Student: The target is a DUF4258 domain-containing protein from Chitinophaga caeni: MKIIIMSIVVITCLNSGLYSQSMVQQQRIARKMMDTLGLTREKMKRIYNVNISLQELKYEARRQHTNIDSIQVLFQSIENRRDSLYRIIIADSVLFSTYKRKKVQLVSIE

The starting design is a 77-residue minibinder: QEEEEEATEEEDDAFDNIMTAAIAARQFAEDIAEEIENGEGGDEEEELLEELEPLLSFTAYLMPLAKALYRRILRRQ

Modelled complex:
Amino acid sequence: MKIIIMSIVVITCLNSGLYSQSMVQQQRIARKMMDTLGLTREKMKRIYNVNISLQELKYEARRQHTNIDSIQVLFQSIENRRDSLYRIIIADSVLFSTYKRKKVQLVSIE
Amino acid sequence: QEEEEEATEEEDDAFDNIMTAAIAARQFAEDIAEEIENGEGGDEEEELLEELEPLLSFTAYLMPLAKALYRRILRRQ
Repeated sequence: MKIIIMSIVVITCLNSGLYSQSMVQQQRIARKMMDTLGLTREKMKRIYNVNISLQELKYEARRQHTNIDSIQVLFQSIENRRDSLYRIIIADSVLFSTYKRKKVQLVSIE
Repeated sequence: QEEEEEATEEEDDAFDNIMTAAIAARQFAEDIAEEIENGEGGDEEEELLEELEPLLSFTAYLMPLAKALYRRILRRQ
């Protein structure tokens, strides 16, 4: 257990690296979505703004210092909100479905 | 003290990333299951079922790690 935890922390820390900056990561996600889905630059900027706003909600959820089940529920709510806002921005049901299929790849690839 | 703050920020970012990936995998698995239940899979139902198992395994792998990391974060208090 502890060895696995340290391995995951190390891998994720390397991805978050020296800058450990959530804004840089959110910009990378928005750019990857634009490139993958063929979105306009304006849609990418709107996605980035959503990403930043939702990241702030995740920081707020962690600061509540509730039990893990409560944090999981809050993060689930935030991701549902992300999908609702992205659906509006993308404005194309086929592209939105493509986003949903690739969501794991977008947040977990390193 | 500066090193401590950097390590806690990295642990917080790791937790956020792992939890988000687990949620995304579960959401995709739920979408596949809903597609199958509604009959939208059609002739592709077997392929959809094959995609479902890796997603559930990935979620099951990540969620305990997120929980363990969160307990470490709480102990900093």

How does it sit on the target?

Tutor: Every structure and binding effect here is computed, not measured. The binder's first helix supplies most of the interface. Its Phe15, Met19 and Ile23 gather around target Phe75, while Asp12 and Asp16 form salt bridges with target Arg62. Farther along, Thr20 hydrogen-bonds to target Lys58, and Asp31 pairs with target Lys100. From the second helix, Tyr70 lies against target Thr66, Asn67, Ile68 and Ile71. This is our first template, meaning the best design so far, to which each new edit is applied.

Student: How does Ile23Val+Ala25Tyr alter the interaction?

Tutor: The predicted interaction is greatly diminished. Ile23 rests on target Phe75, Gln76 and Glu79, and Ala25 grazes target Val104, but the variant has no reliable placement. Valine may leave a gap, or tyrosine may crowd its surroundings; the two effects can't be separated.

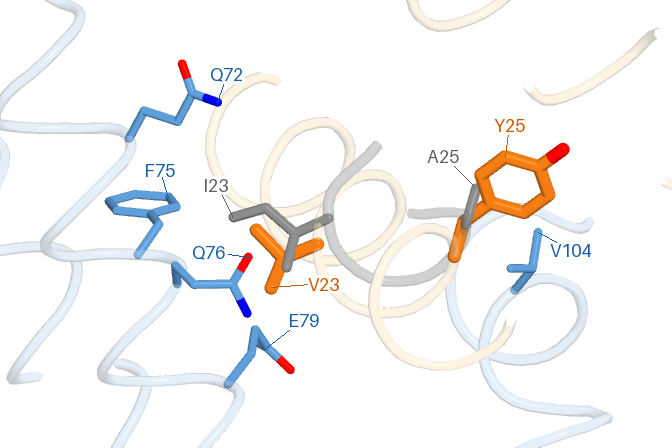
Ile23Val+Ala25Tyr is laid onto the template's pose, with old side chains gray, new ones orange, and target residues including Phe75, Gln76, Glu79 and Val104 blue. These views use one predicted model apiece and draw its polar contacts as dashes; the discussion ignores those that don't recur across predictions.

Student: Would Asp16Asn+Ile23Lys disrupt binding?

Tutor: Yes, modelled binding is severely disrupted, and no convincing complex emerges. Asparagine removes a charge facing target Arg62, while lysine replaces a hydrophobic neighbour of target Phe75 with a charged one. Either could be responsible.

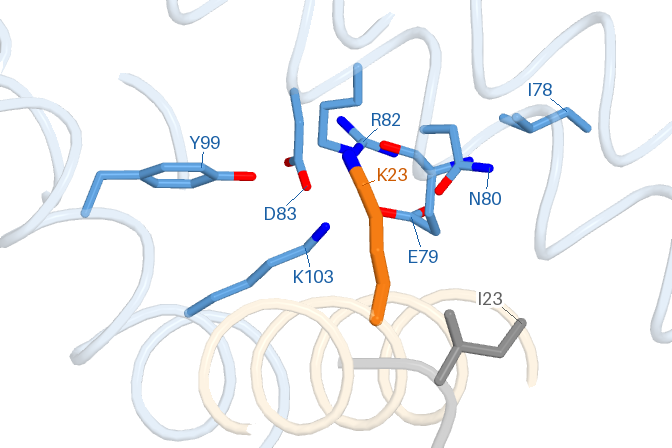
Ile23Lys is overlaid on the template's pose near target Glu79, Asn80, Asp83 and Lys103.

Student: Is Asp13Met likely to gain or lose affinity?

Tutor: It's predicted to gain a great deal. Aspartate has no consistent partner, whereas methionine lies against target Gln21, Ser22 and Gln25. A long, uncharged side chain can cover the carbon portions of polar residues, which apparently outweighs losing binder Gln27's hydrogen bond to target Asn80. This design becomes the template.

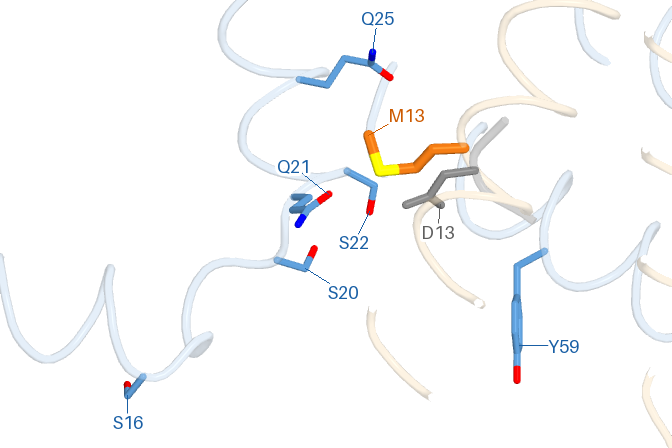
Asp13Met is shown with target Gln21, Ser22 and Gln25.

Student: Assume Arg26Thr is introduced. Is binding predicted to drop?

Tutor: Yes, it's predicted to drop. Arginine only brushes target Gln72, and threonine makes no lasting contact. Binder Met19 even picks up target Ile68, and binder Gln27 regains its bond to target Asn80, so the contacts don't explain the decline.

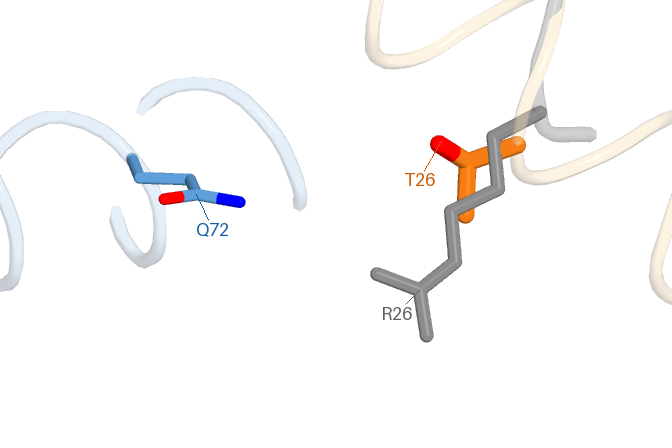
Arg26Thr is shown near target Gln72.

Student: What does Glu10Asp+Asp12Gly do to the interaction?

Tutor: The computed interaction is diminished. Binder position 10 only skims the target either way, but Gly12 gives up the salt bridge and close contact with target Arg62. That loss, or glycine's tendency to loosen helices, could contribute, though neither edit is isolated.

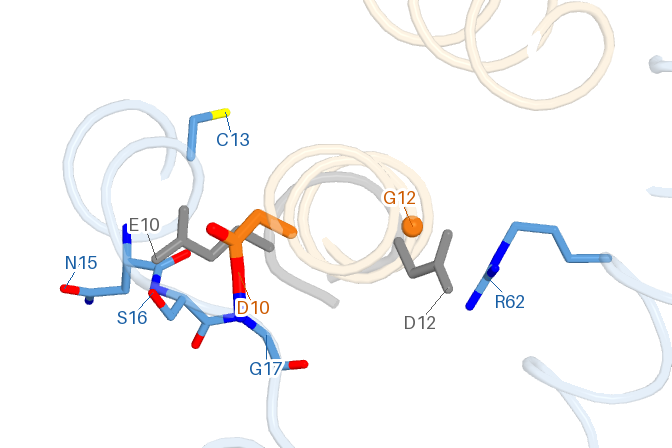
Glu10Asp+Asp12Gly appears near target Cys13, Ser16 and Arg62, with the old binder laid onto the new pose.

Student: Would Asp12Glu disrupt binding?

Tutor: Yes, predicted binding is weaker. Glutamate keeps the salt bridge and packing with target Arg62, while binder Ala24 loses contact with target Val104. Perhaps accommodating the longer side chain nudges the helix; preserving charge doesn't guarantee the same fit.

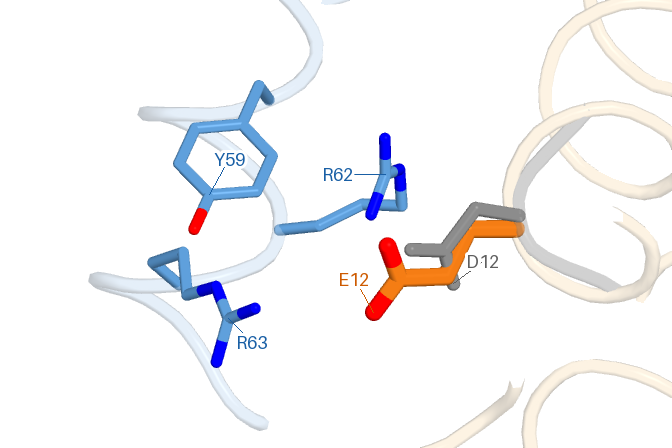
Asp12Glu is shown with target Tyr59, Arg62 and Arg63.

Student: Should Asp16Ser gain or lose affinity?

Tutor: It's expected to lose a lot. Serine still meets target Phe75 and hydrogen-bonds to target Gln55, but the salt bridge to target Arg62 disappears. The binder shifts, making some new contacts while its Asp31 separates from target Lys100. The negative charge at position 16 probably helps hold the helix in place.

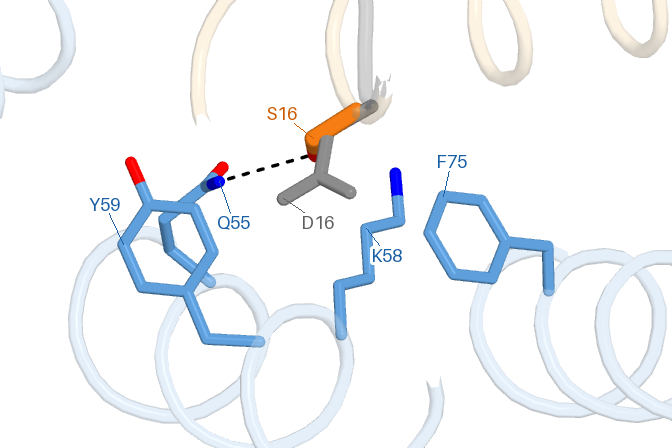
Asp16Ser appears with target Gln55, Lys58 and Phe75, the old binder overlaid on the new pose.

Student: With Phe15Leu, is binding predicted to drop?

Tutor: Yes, it's predicted to drop sharply. The phenyl ring nestles among target Arg62, Ile68, Ile71 and Phe75, and with leucine the binder's placement becomes uncertain. Leucine is hydrophobic too, but presumably lacks the size and flat face this site suits.

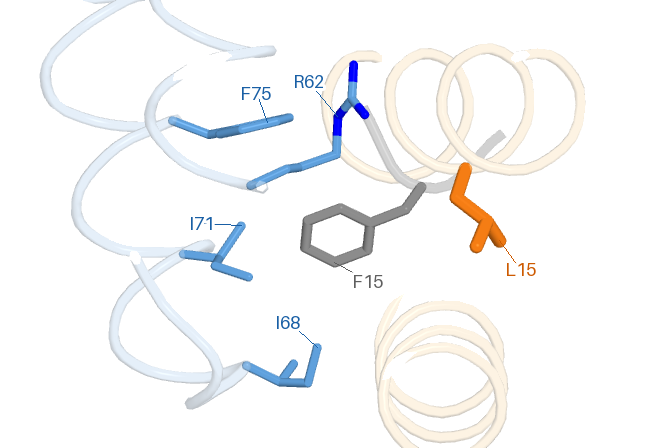
Phe15Leu is shown among target Arg62, Ile68, Ile71 and Phe75.

Student: How does Ile73Asn change the interaction?

Tutor: The modelled interaction is greatly diminished. Isoleucine makes only glancing contact with target Arg62; asparagine has no regular partner, and the binder moves. So small a contact hardly explains the loss. Asparagine may unsettle the second helix, being polar and a poorer helix former.

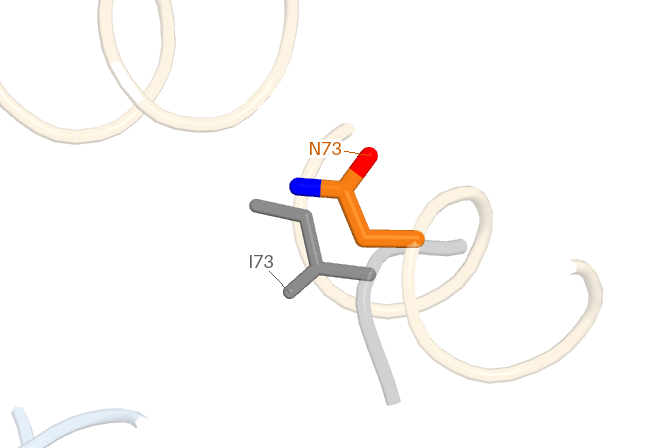
Ile73Asn appears with the old binder laid onto the new pose and no target residue close enough to draw.

Student: Would Tyr70Arg disrupt binding?

Tutor: Yes, binding is predicted to suffer. Arginine hydrogen-bonds to the backbone of target Arg62 and His65 and still meets Ile71, but gives up tyrosine's packing against target Thr66, Asn67 and Ile68. Binder Met63 also leaves target Gln72. A ring covering this patch may be worth more than those hydrogen bonds.

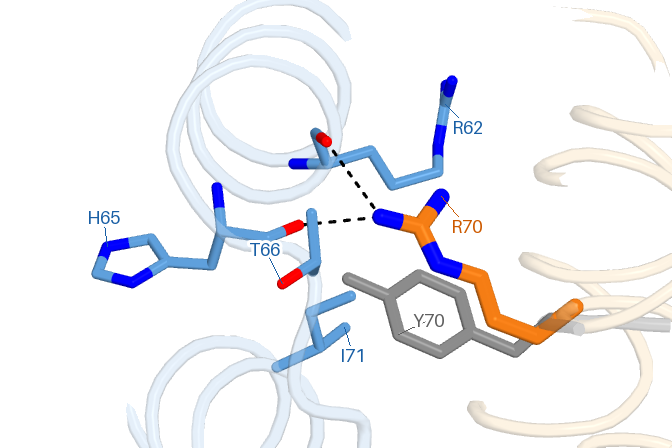
Tyr70Arg appears with target Arg62, His65, Thr66 and Ile71, the old binder overlaid on the new pose.

Student: Is Phe15Tyr likely to gain or lose affinity?

Tutor: It's predicted to lose heavily, with no dependable bound arrangement. Tyrosine adds only a hydroxyl, but among target Ile68, Ile71 and Phe75 that group may lack room or a bonding partner. Together with the leucine result, this suggests a site closely matched to phenylalanine.

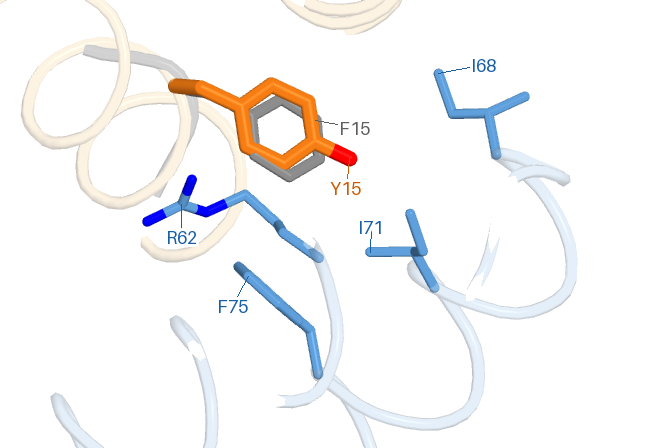
Phe15Tyr is shown among target Arg62, Ile68, Ile71 and Phe75.

Student: Suppose Glu9Ser is introduced. Does predicted binding drop?

Tutor: Yes, it's predicted to fall steeply. Glutamate hydrogen-bonds to the target backbone at Gln21, whereas serine bonds at Gly17. The binder repositions, its Thr20 and Phe58 losing target Val107 and Val104 respectively. Glutamate's reach may help keep the whole interface aligned.

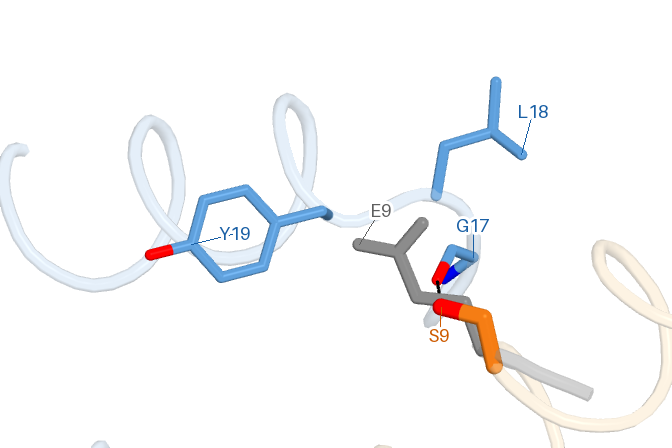
Glu9Ser appears with target Gly17, Leu18 and Tyr19, the old binder laid onto the new pose.

Student: How does Met19Leu+Phe28Arg alter the interaction?

Tutor: The predicted interaction is enhanced, and this becomes the template. Leucine keeps methionine's contacts with target Gln72 and Phe75, and arginine lies against target Arg101 as phenylalanine does. Binder Asn17 gains target Ile109, while binder Thr20 and Met63 lose target Val107 and Gln72. Leucine's lower flexibility or arginine's tolerance of water might help, but the contacts single out neither edit.

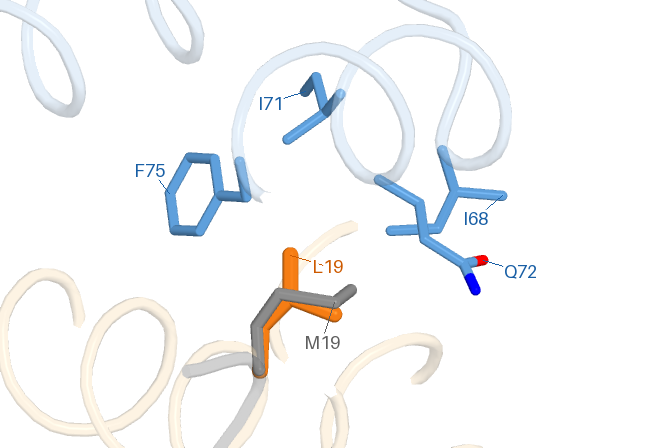
Met19Leu is shown with target Ile68, Ile71, Gln72 and Phe75.

Student: Would Tyr70His disrupt binding?

Tutor: No, it enhances predicted binding, and the template takes this edit. Histidine stays against target Thr66, Ile68 and Ile71, without tyrosine's hydrogen bond to the target backbone at His65. Binder Ile23 gains target Gln72, while binder Asn17 loses target Ile109. Unlike arginine, histidine preserves a ring here, and its smaller size may fit more comfortably.

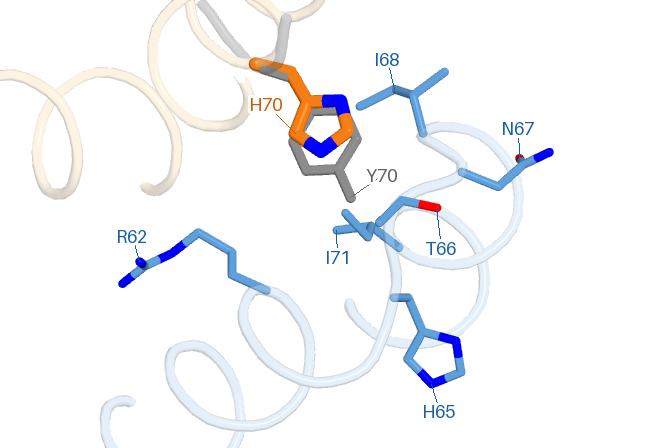
Tyr70His is shown with target His65, Thr66, Ile68 and Ile71.

Student: Should Asn17Asp+Arg26Met gain or lose affinity?

Tutor: It's expected to lose a great deal. In the template, Asn17 hydrogen-bonds to target Gln25 and Arg26 has no persistent target partner. The variant can't be placed with confidence, so its contacts can't reveal which edit matters.

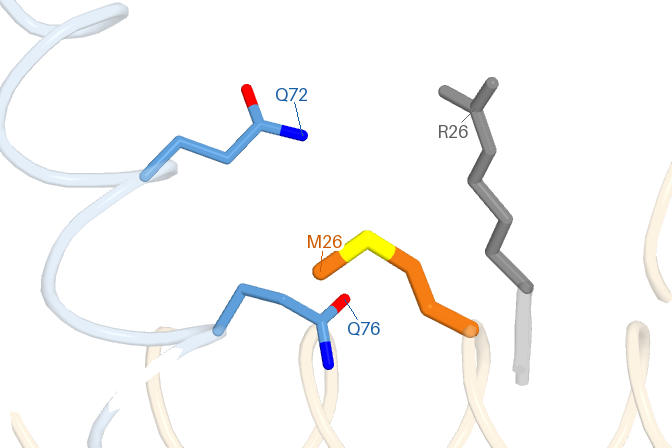
Arg26Met is overlaid on the template's pose near target Gln72 and Gln76.

Student: Assume Asn17Asp comes alone. Is binding predicted to drop?

Tutor: No, it's predicted to stay about level, so the template is unchanged. Aspartate keeps the hydrogen bond to target Gln25, and binder Gln27 adds one to target Gln76. That points to Arg26Met, alone or in combination, for the previous loss. Since threonine also fares worse there, Arg26 may support the binder's own structure or charge balance.

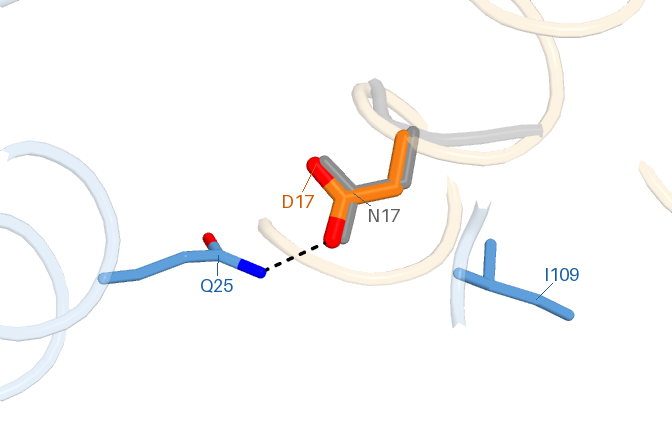
Asn17Asp is shown with target Gln25 and Ile109.

Student: What does Leu74Ala+Gln77Met do to the interaction?

Tutor: It leaves the computed interaction essentially unaltered, and neither edit is kept. Alanine loses leucine's contact with target Thr66, while methionine brings the previously unengaged terminal position against target Arg63. Binder His70 gains a hydrogen bond to target Thr66's backbone but leaves Ile71. These changes may cancel.

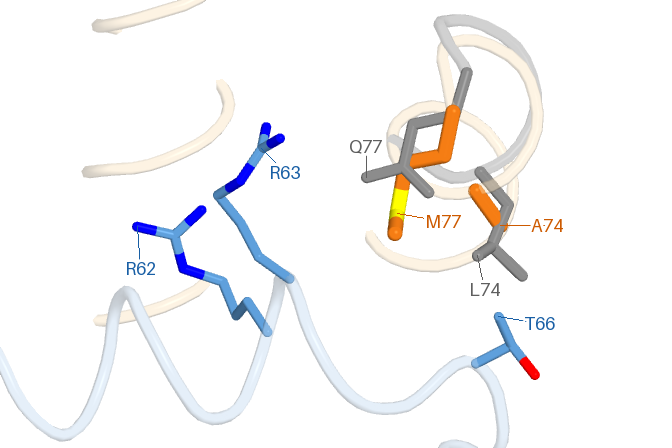
Leu74Ala+Gln77Met is shown with target Arg62, Arg63 and Thr66.

Student: Would Glu6Arg+Asp12Gly disrupt binding?

Tutor: No, modelled binding looks undisturbed, and the template stays. Binder position 6 remains peripheral, Gly12 forfeits the salt bridge to target Arg62, and binder Glu9 and Ile23 lose target Gln21 and Gln72. So that bridge seems dispensable in this setting. Arg6 or the template's newer edits might compensate, but the contacts don't show how.

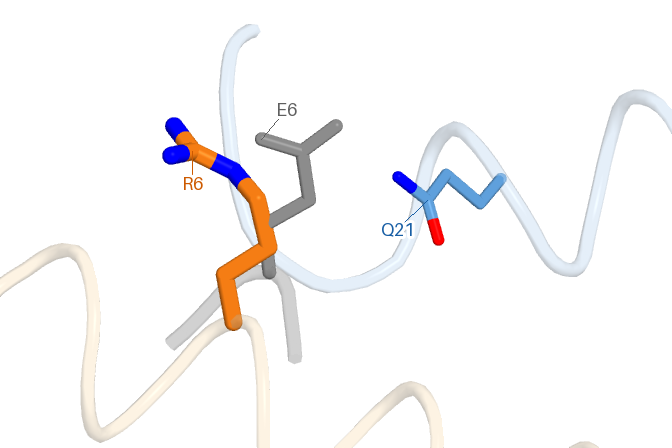
Glu6Arg is shown near target Gln21.

Student: Which design is best overall?

Tutor: The one carrying Asp13Met+Met19Leu+Phe28Arg+Tyr70His, which has a confidently modelled interface and far better predicted binding than the start: QEEEEEATEEEDMAFDNILTAAIAARQRAEDIAEEIENGEGGDEEEELLEELEPLLSFTAYLMPLAKALHRRILRRQ

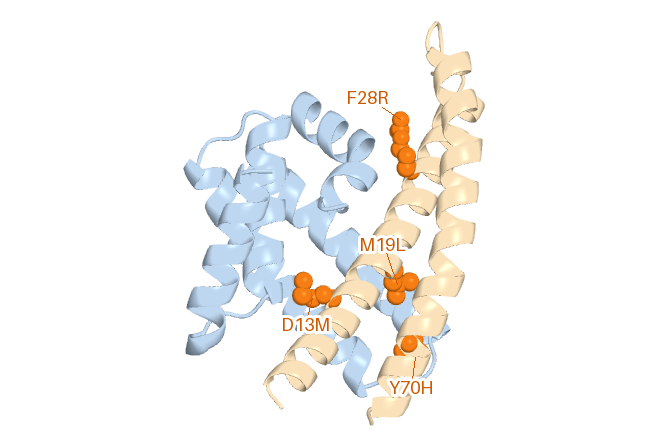
The final complex shows the target in pale blue and the binder in pale orange, with side chains that differ from the start as orange spheres.

Student: What does this target want from a binder?

Tutor: The predictions favor a helix presenting Phe15, Leu19 and Ile23 as a hydrophobic strip around target Phe75, with a negative Asp16 alongside for target Arg62. They favor methionine at 13 against target Gln21, Ser22 and Gln25, the clearest single gain, and a compact ring at 70 over target Thr66, Ile68 and Ile71. Glu9 reaches the target backbone, while Thr20 and Asp31 meet target Lys58 and Lys100, though those last two pairings aren't tested directly. Leu19 and Arg28 are supported only as a pair.

They disfavor leucine or tyrosine at binder position 15, removing the charge at 16, serine at 9, glutamate at 12 and arginine at 70. Shortening or charging Ile23 looks risky, although that evidence comes from paired edits. They also favor keeping Arg26 and Ile73: having little contact with the target doesn't make a residue safe to replace.